# A nanobody against N-acetylglutamate synthase

The starting design is a 117-residue nanobody whose three binding loops, CDR1 to CDR3, rest against a strand and nearby loops of its target, N-acetylglutamate synthase.

Target sequence: MKKNDSTFFNYDNRVFVSSKNTSNGEVDGRTHFVYHQEDAVVWAEYEGGEIVRGSLLGTADEKGNLHFCYHHINTSGTVRAGECKSTPHVLSDGRLQMHESWHWLNGDCSSGTSIIEEAEG

Starting binder: QLQLVESGGGLVQAGGSMRLSCAASGFSLENLAGWHRQAPGKQRELVAKIVGGSTNYDDSVKGRFTISRDNTKNTVYLQMNSLKVEDTAVYYCAALLQTPDGNDLYWGQGTQVTVSS

A model of the two together, with the target as the first chain:
């Protein structure tokens, strides 16, 4: 893997909060994500709201698009897992807004969309 | 049609200065533009970028190179000072166009910068 070769984006140490999710999702506005990156490898931890503890792991391409798998334990004690494609959009103030298309890999295996936005500093 | 056109390259003596320009046509340069370079036999590497209002530089050029943007001319610049022979490369302008379906990355054709000792 190439070292820190993203053309425009580096996700390391960036914090996101959820701003929208479809009703079949479990992430909401109380959920925060702490992202990390090494070369093309991106991972994050998330928690808050219905999420007791969550993790995601995936890759970034040269355009900054992410493809990852995620899993978490919700407040009902259930393990949920899914797959997501996440695309960066730079806001006018320089913060990132990630537009996400996801699907559950367990449960009803339904699909949804979400938006997470970089926390104000 | 959508394109990026670099200009300003050429031959310069070590220690000299040069300014590269990159004009966009067919779309607006907005938040995401940058310069990369490729020396013979090496991979293309990032030199400088503007993301939102923030600038970022490769360590090898910090303090010597400055990226800037003129939105009225739809143009991004790279001011290169204190040039070294190892700065010799083809310099490419890059821009990221954000669309509803995802991001598109555009490259210019490149402009040669040659620094002589």
């Amino acid at each position: 893997m190439k070292k820190n070769d993203s053309t425009f984006f580096n996700y390391d140490n960036r914090v996101f909060v959820s701003s929208k999710n479809t009703s079949n999702g479990e992430v909401d506005g109380r959920t925060h994500f702490v992202y990390h990156q090494e070369d093309a490898v991106v991972w994050a931890e998330y928690e808050g709201g219905e999420i007791v503890r969550g993790s995601l792991l995936g890759t970034a391409d040269e355009k900054g698009n992410l493809h990852f798998c995620y899993h978490h334990i919700n407040t009902s004690g259930t393990v949920r897992a899914g797959e997501c494609k996440s695309t960066p959009h730079v806001l006018s103030d320089g913060r990132l807004q990630m537009h996400e298309s996801w699907h559950w890999l367990n449960g009803d295996c339904s699909s949804g969309t979400s938006i997470i936005e970089e926390a104000e500093g | 049609q959508l394109q990026l056109v670099e200009s300003g390259g050429g031959l310069v003596q070590a220690g000299g200065s040069m300014r590269l320009s990159c004009a966009a046509s067919g779309f607006s340069l907005e938040n995401l533009a940058g310069w990369h370079r490729q020396a013979p036999g090496k991979q293309r590497e990032l030199v400088a970028k503007i993301v939102g209002g923030s600038t970022n530089y490769d360590d090898s050029v910090k303090g010597r190179f400055t990226i800037s943007r003129d939105n009225t001319k739809n143009t991004v610049y790279l001011q290169m000072n204190s040039l070294k022979v190892e700065d010799t490369a083809v310099y490419y302008c890059a821009a990221l166009l954000q669309t509803p379906d995802g991001n598109d990355l555009y490259w210019g054709q490149g402009t040669q910068v040659t620094v002589s000792s």

The binder's Lys49, Val51, Ala94, Leu96 and Leu105 gather around target Phe8, while its Leu32, Gln98 and Asn103 meet the strand at target Val90, His89 and Pro88. Nothing here comes from a measurement: every structure and every effect on binding is computed.

Numbering runs sequentially along each chain and follows no antibody scheme. Residues belong to the binder unless marked as the target's. Each mutant is built on the best design so far, called the current lead, and compared with it.

## The central contacts

Does K49L+G102R gain or lose affinity? Lys49 in CDR2 lies against target Phe8 and hydrogen-bonds to its backbone, while Gly102 in CDR3 only grazes target Thr87.

It is predicted to lose a great deal, and no reliable binding pose emerges. Leucine cannot make the lysine's side-chain hydrogen bond, which may explain the loss, though the arginine could also contribute.

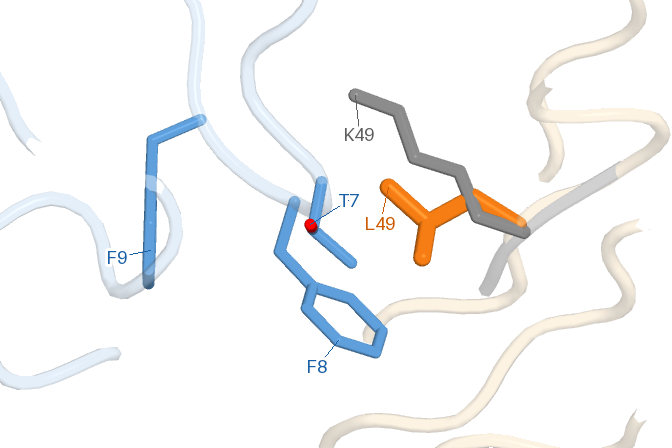
K49L laid onto the earlier pose, with the old side chain gray, the new one orange, and target Thr7, Phe8 and Phe9 blue. These views use one predicted model apiece and draw its polar contacts as dashes; the description keeps to bonds found in a majority of the models.

Is G34F+Q98W expected to enhance or reduce affinity? Gly34 in CDR1 brushes target Phe8, and Gln98 in CDR3 rests on target His89.

It is expected to reduce affinity sharply, leaving the binder's placement uncertain. Both replacements add large rings, and there may be no room for one or both.

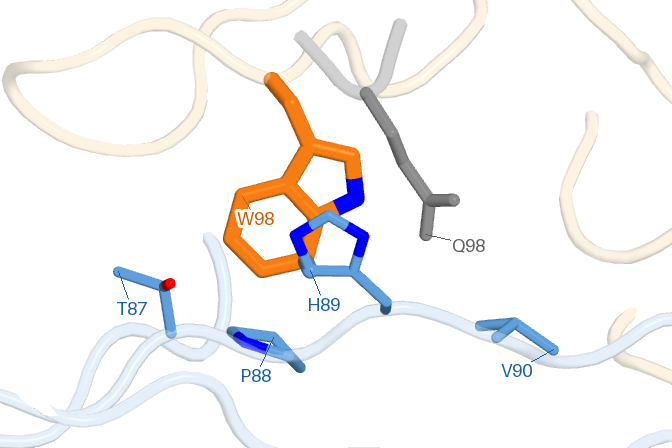
Q98W beside target Thr87, Pro88, His89 and Val90.

Would N103D+L105W improve, impair or maintain binding? In CDR3, Asn103 hydrogen-bonds to the backbone of target Pro88, and Leu105 contacts target Phe8 and Glu62.

It severely impairs modelled binding and yields no dependable pose. Aspartate lacks asparagine's hydrogen-bond donor and tryptophan needs more space than leucine, so either could be responsible.

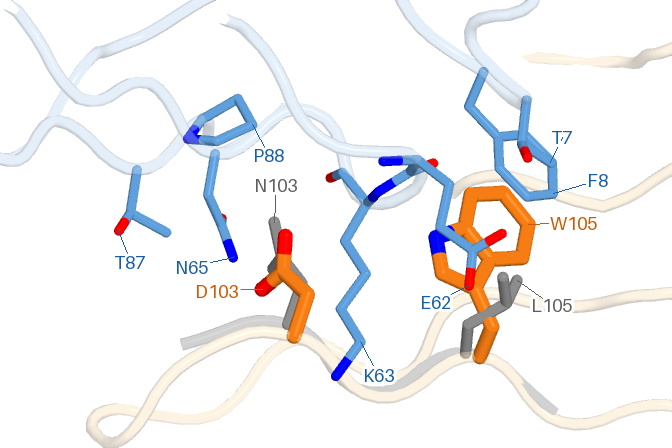
N103D+L105W laid onto the earlier pose, near target Phe8, Glu62, Lys63 and Pro88.

Should G34I+K49Q be a worry or a welcome change? Gly34 sits at the edge of target Phe8, and Lys49 bonds to that residue's backbone.

A worry: binding is predicted to worsen greatly, with no convincing pose. Branched isoleucine may crowd target Phe8, and the shorter, neutral glutamine may fail to reproduce the lysine's bond.

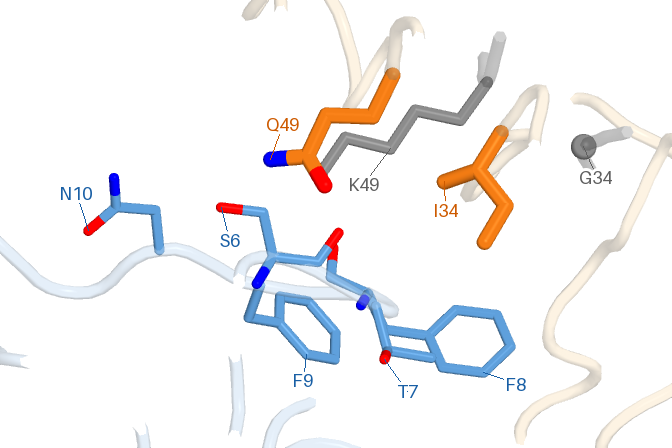
G34I+K49Q beside the target stretch from Ser6 to Asn10.

## The target strand

Which way does binding move with A33V+G52Y? Ala33 in CDR1 lightly touches target Phe8, and Gly52 in CDR2 just reaches target Val90 and Gly94.

Upward: predicted binding improves, and this mutant becomes the current lead. Tyr52 hydrogen-bonds to the backbone of target Val90 and lies along target Val90, Leu91 and Ser92. Trp107 gains a hydrogen bond to target Glu62, while Val51 leaves target Val90. The tyrosine's broad surface plausibly helps, but Val33, though still marginal at the interface, may share the credit.

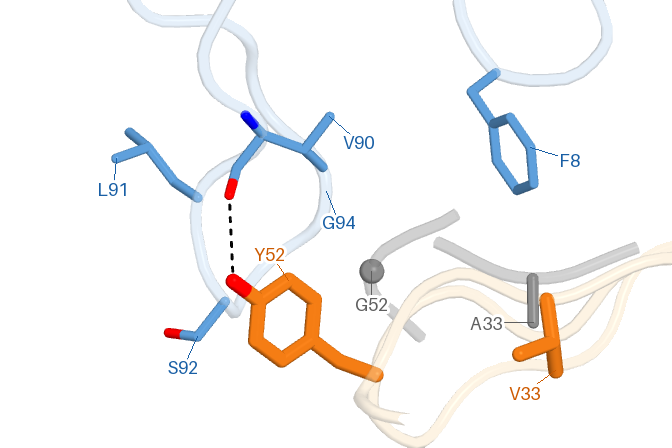
A33V+G52Y with target Phe8, Val90, Leu91, Ser92 and Gly94.

## CDR3 and the surrounding loops

Does T99L gain or lose affinity? Thr99 in CDR3 has no lasting contact with the target.

Neither: predicted affinity is about the same, so the current lead stays. Leu99 finds no partner either. The bond from Trp107 to target Glu62 disappears, suggesting that it matters little by itself.

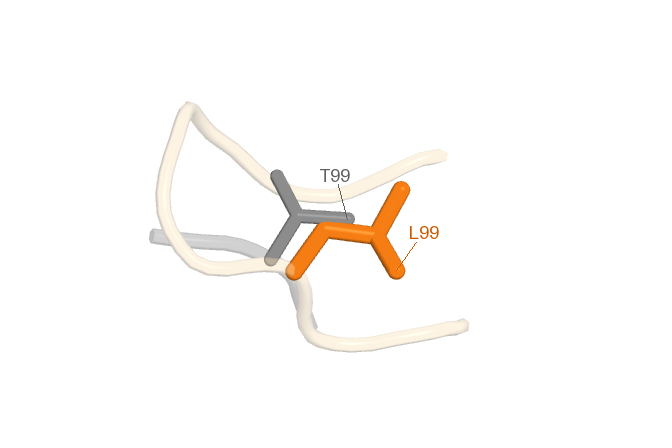
T99L, with no target residue near enough to draw.

Is S54L+G102D expected to enhance or reduce affinity? Ser54 in CDR2 makes no consistent contact, and Gly102 skims target Thr87.

It is expected to reduce it. Leu54 stays unengaged, and Asp102 only brushes target Lys63, Asn65 and Thr87. CDR3 gains backbone hydrogen bonds to target His89 and Lys63, but Gln98 loses its bond to target His89, Leu105 leaves target Phe8, and the Trp107 bond goes. Replacing a flexible glycine may reshape the loop, although the pair cannot establish that.

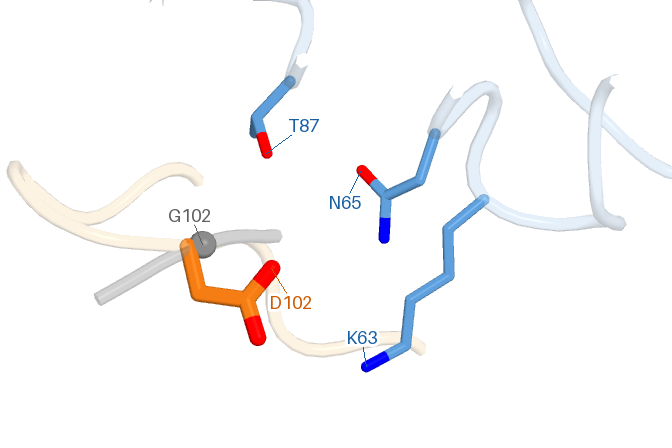
G102D near target Lys63, Asn65 and Thr87.

Would L96M+L105W improve, impair or maintain binding? In the current lead, Leu96 in CDR3 rests on target Phe8 and Phe9, and Leu105 on target Phe8, Glu62 and Lys63.

It is predicted to impair binding. Met96 keeps only target Phe9, Trp105 trades target Glu62 for target Phe9, and the Trp107 bond is lost. Both new side chains are hydrophobic, so shape probably matters here as well as greasiness.

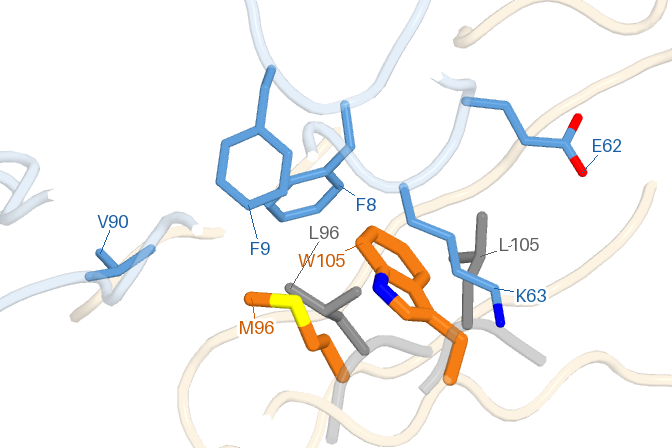
L96M+L105W among target Phe8, Phe9, Glu62, Lys63 and Val90.

Is P100E+G102E cause for concern or for hope? Pro100 in CDR3 has no regular target partner, and Gly102 grazes target Thr87.

Concern: binding is predicted to worsen. The glutamates only skim target His99 and Thr87, while Gln98 and Trp107 lose their bonds to target His89 and Glu62. Proline and glycine often shape turns, so removing them may unsettle the loop with no salt bridge in return.

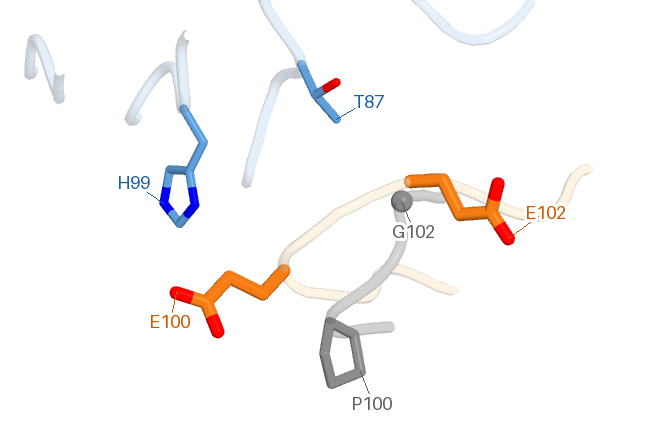
P100E+G102E near target Thr87 and His99.

In which direction does V33F+G102S take binding? Val33 makes faint contact with target Phe8, as Gly102 does with target Thr87.

Downward: modelled binding deteriorates. Both new side chains remain peripheral. Leu32, Val51 and Leu96 gain contacts, but Tyr52 loses its hold on target Val90 and Gln98 its bond to target His89. The effect seems indirect and cannot be assigned to either replacement.

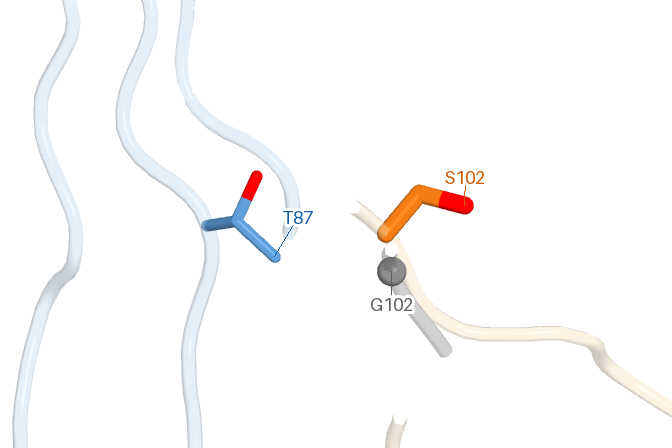
G102S beside target Thr87.

Does D101E gain or lose affinity? Asp101 in CDR3 makes no sustained target contact.

Neither: computed affinity is essentially unchanged, and the current lead stands. Glu101 keeps the charge and also stays off the target, which probably explains the tolerance.

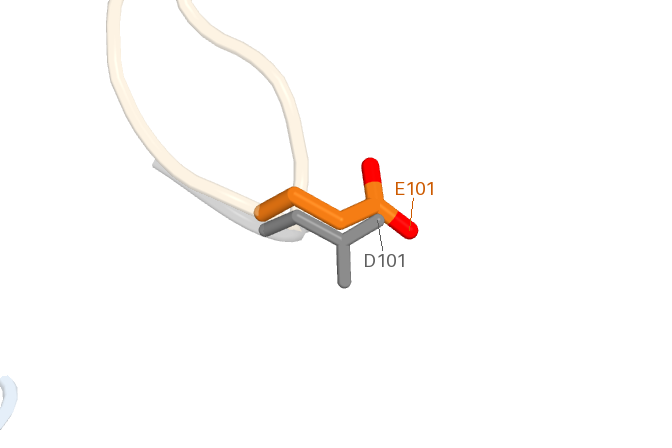
D101E, with no target residue within drawing range.

Is L29D+T99L expected to enhance or reduce affinity? Neither Leu29 in CDR1 nor Thr99 is in steady touch with the target.

It is expected to enhance affinity, and the mutant becomes the current lead. Neither new residue engages the target. Elsewhere, Leu32 meets target Phe9, Val51 regains target Val90, and framework His36 bonds to the backbone of target Thr7. Tyr52 lets go of target Val90, and Gln98 loses its bond to target His89. Since T99L alone is neutral, Asp29 probably drives the gain, alone or with Leu99, though the contacts do not show how.

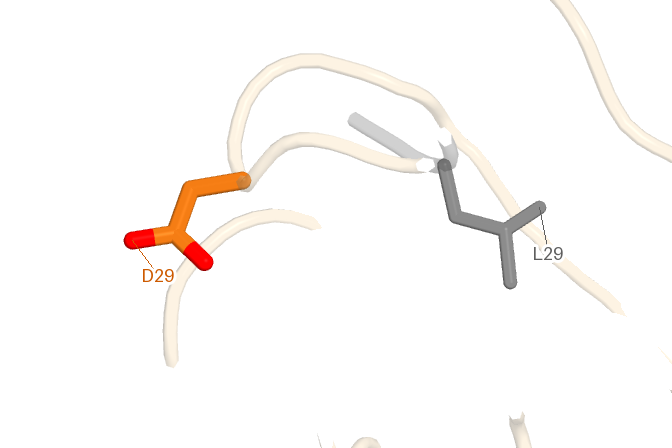
L29D with the old binder laid onto the new pose, and no target residue close enough to show.

## The pocket around target Phe8

Would A94F improve, impair or maintain binding? Ala94, at the base of CDR3, sits directly against target Phe8.

It is predicted to impair binding severely. Phe94 still touches target Phe8, but the binder shifts. His36 and Trp107 move against that residue while Lys49 loses its packing there, Leu32 leaves target Val90, and His36 loses its bond to target Thr7. Alanine's small methyl group probably leaves room that the target's ring needs.

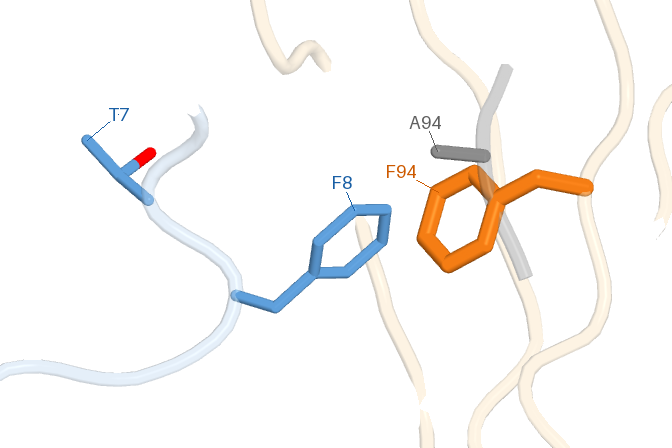
A94F beside target Thr7 and Phe8.

Should G34M be welcomed or feared? Gly34, having no side chain, makes only glancing contact with target Phe8.

Feared: predicted binding is far weaker. Met34 presses on target Phe8, but the same Leu32, His36 and Lys49 contacts vanish as with A94F. Glycine seems to provide space for the ring, which also fits the earlier pairs containing Phe34 and Ile34. One added contact can cost several others.

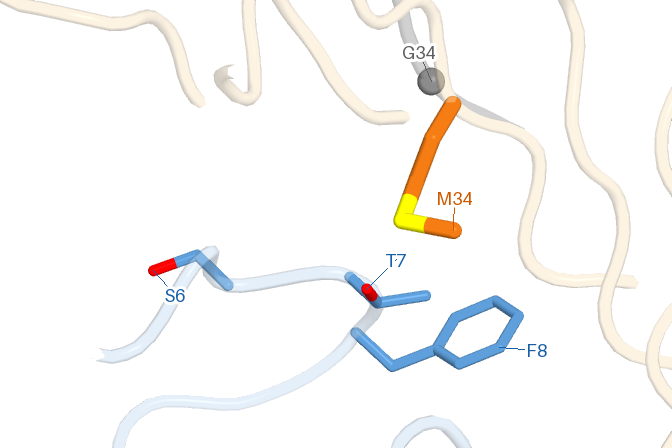
G34M beside target Ser6, Thr7 and Phe8.

## CDR2 and its neighbours

Which way does S54R+L105N move binding? Ser54 now brushes target Gly94, and Leu105 lies against target Thr7, Glu62 and Lys63.

Downward: computed binding weakens. Arg54 contacts target Asp93 and Gly94 and bonds to the former's backbone, but Asn105 retains only target Lys63. His36 loses target Thr7, and Asn103 its backbone bond to target Lys63. Giving up leucine's nonpolar surface may outweigh whatever arginine adds.

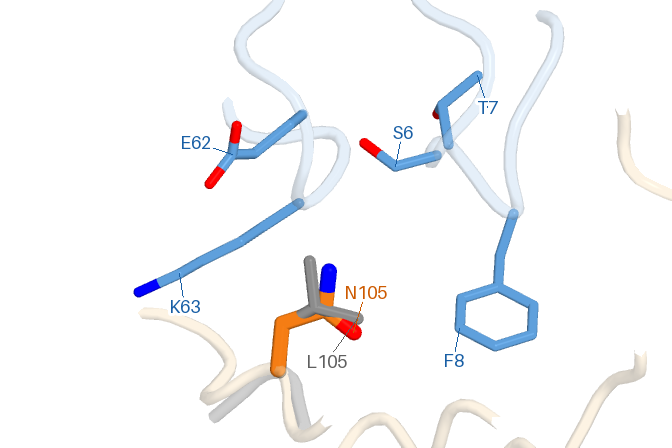
L105N with target Ser6, Thr7, Phe8, Glu62 and Lys63.

Does L32D+K49P gain or lose affinity? Leu32 in CDR1 spans target Phe8, Phe9 and Val90, and Lys49 both touches and hydrogen-bonds to target Phe8.

It is predicted to lose heavily, with no trustworthy pose. Aspartate brings a charge to a hydrophobic patch, while proline removes the lysine's bond and may distort the backbone. Either could suffice.

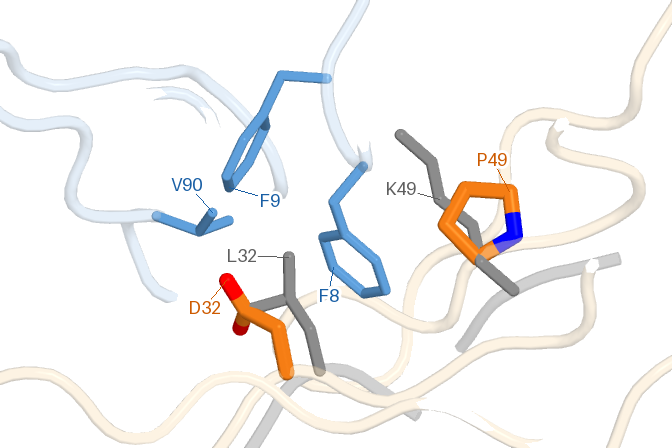
L32D+K49P near target Phe8, Phe9 and Val90.

Is S54L on its own expected to enhance or reduce affinity? Ser54 has just a light contact with target Gly94.

It is expected to enhance affinity, and it is carried forward. Leu54 settles against target Asp93, perhaps helping by covering more of that loop. Framework His36 and Arg44 gain contact with target Ser6, including a hydrogen bond from His36. In exchange, target Thr7 loses its backbone bond to His36 and its packing with Leu105 and Trp107. The earlier loss with S54L+G102D may therefore reflect Asp102, although the current lead has also changed since then.

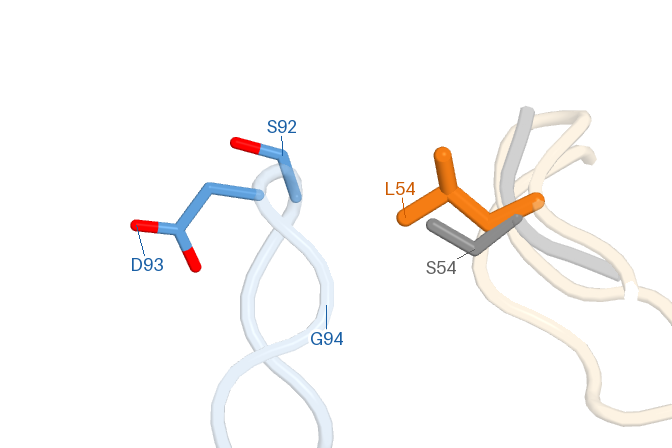
S54L beside target Ser92, Asp93 and Gly94.

## The whole interface

The best design carries L29D+A33V+G52Y+S54L+T99L. It is predicted to bind far better than the start, and its interface is modelled with confidence.

Final binder: QLQLVESGGGLVQAGGSMRLSCAASGFSDENLVGWHRQAPGKQRELVAKIVYGLTNYDDSVKGRFTISRDNTKNTVYLQMNSLKVEDTAVYYCAALLQLPDGNDLYWGQGTQVTVSS

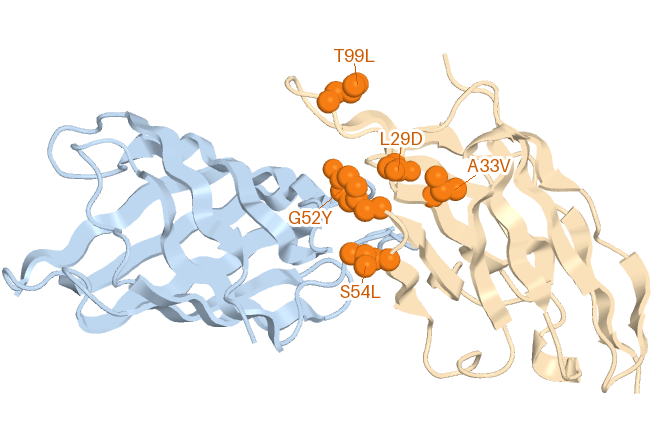
The final complex, with the target pale blue, the binder pale orange, and side chains that differ from the start as orange spheres.

The predictions favor a hydrophobic cradle for target Phe8, formed by Leu32, Leu46, Ala94, Leu96 and Leu105, with Lys49 bonding to the target's backbone. The clearest lesson is to keep Gly34 and Ala94 small, since enlarging either alone is very costly. Keeping Lys49, Gly102 and the leucines at 32, 96 and 105 is also favored, though that evidence comes from paired replacements.

Along the target strand, the favored design uses Gln98 and Asn103 for hydrogen bonds to the target's backbone, while framework His36, Gln43 and Arg44 offer polar partners to target Ser6, Lys3 and Asp5. Room for larger side chains lies in CDR2, with leucine at 54 and tyrosine at 52, the latter tested only alongside Val33. Aspartate at 29 appears to help indirectly. The predictions discourage crowding target Phe8, making its hydrophobic partners polar, or trading the proline and glycine of CDR3 for charged residues.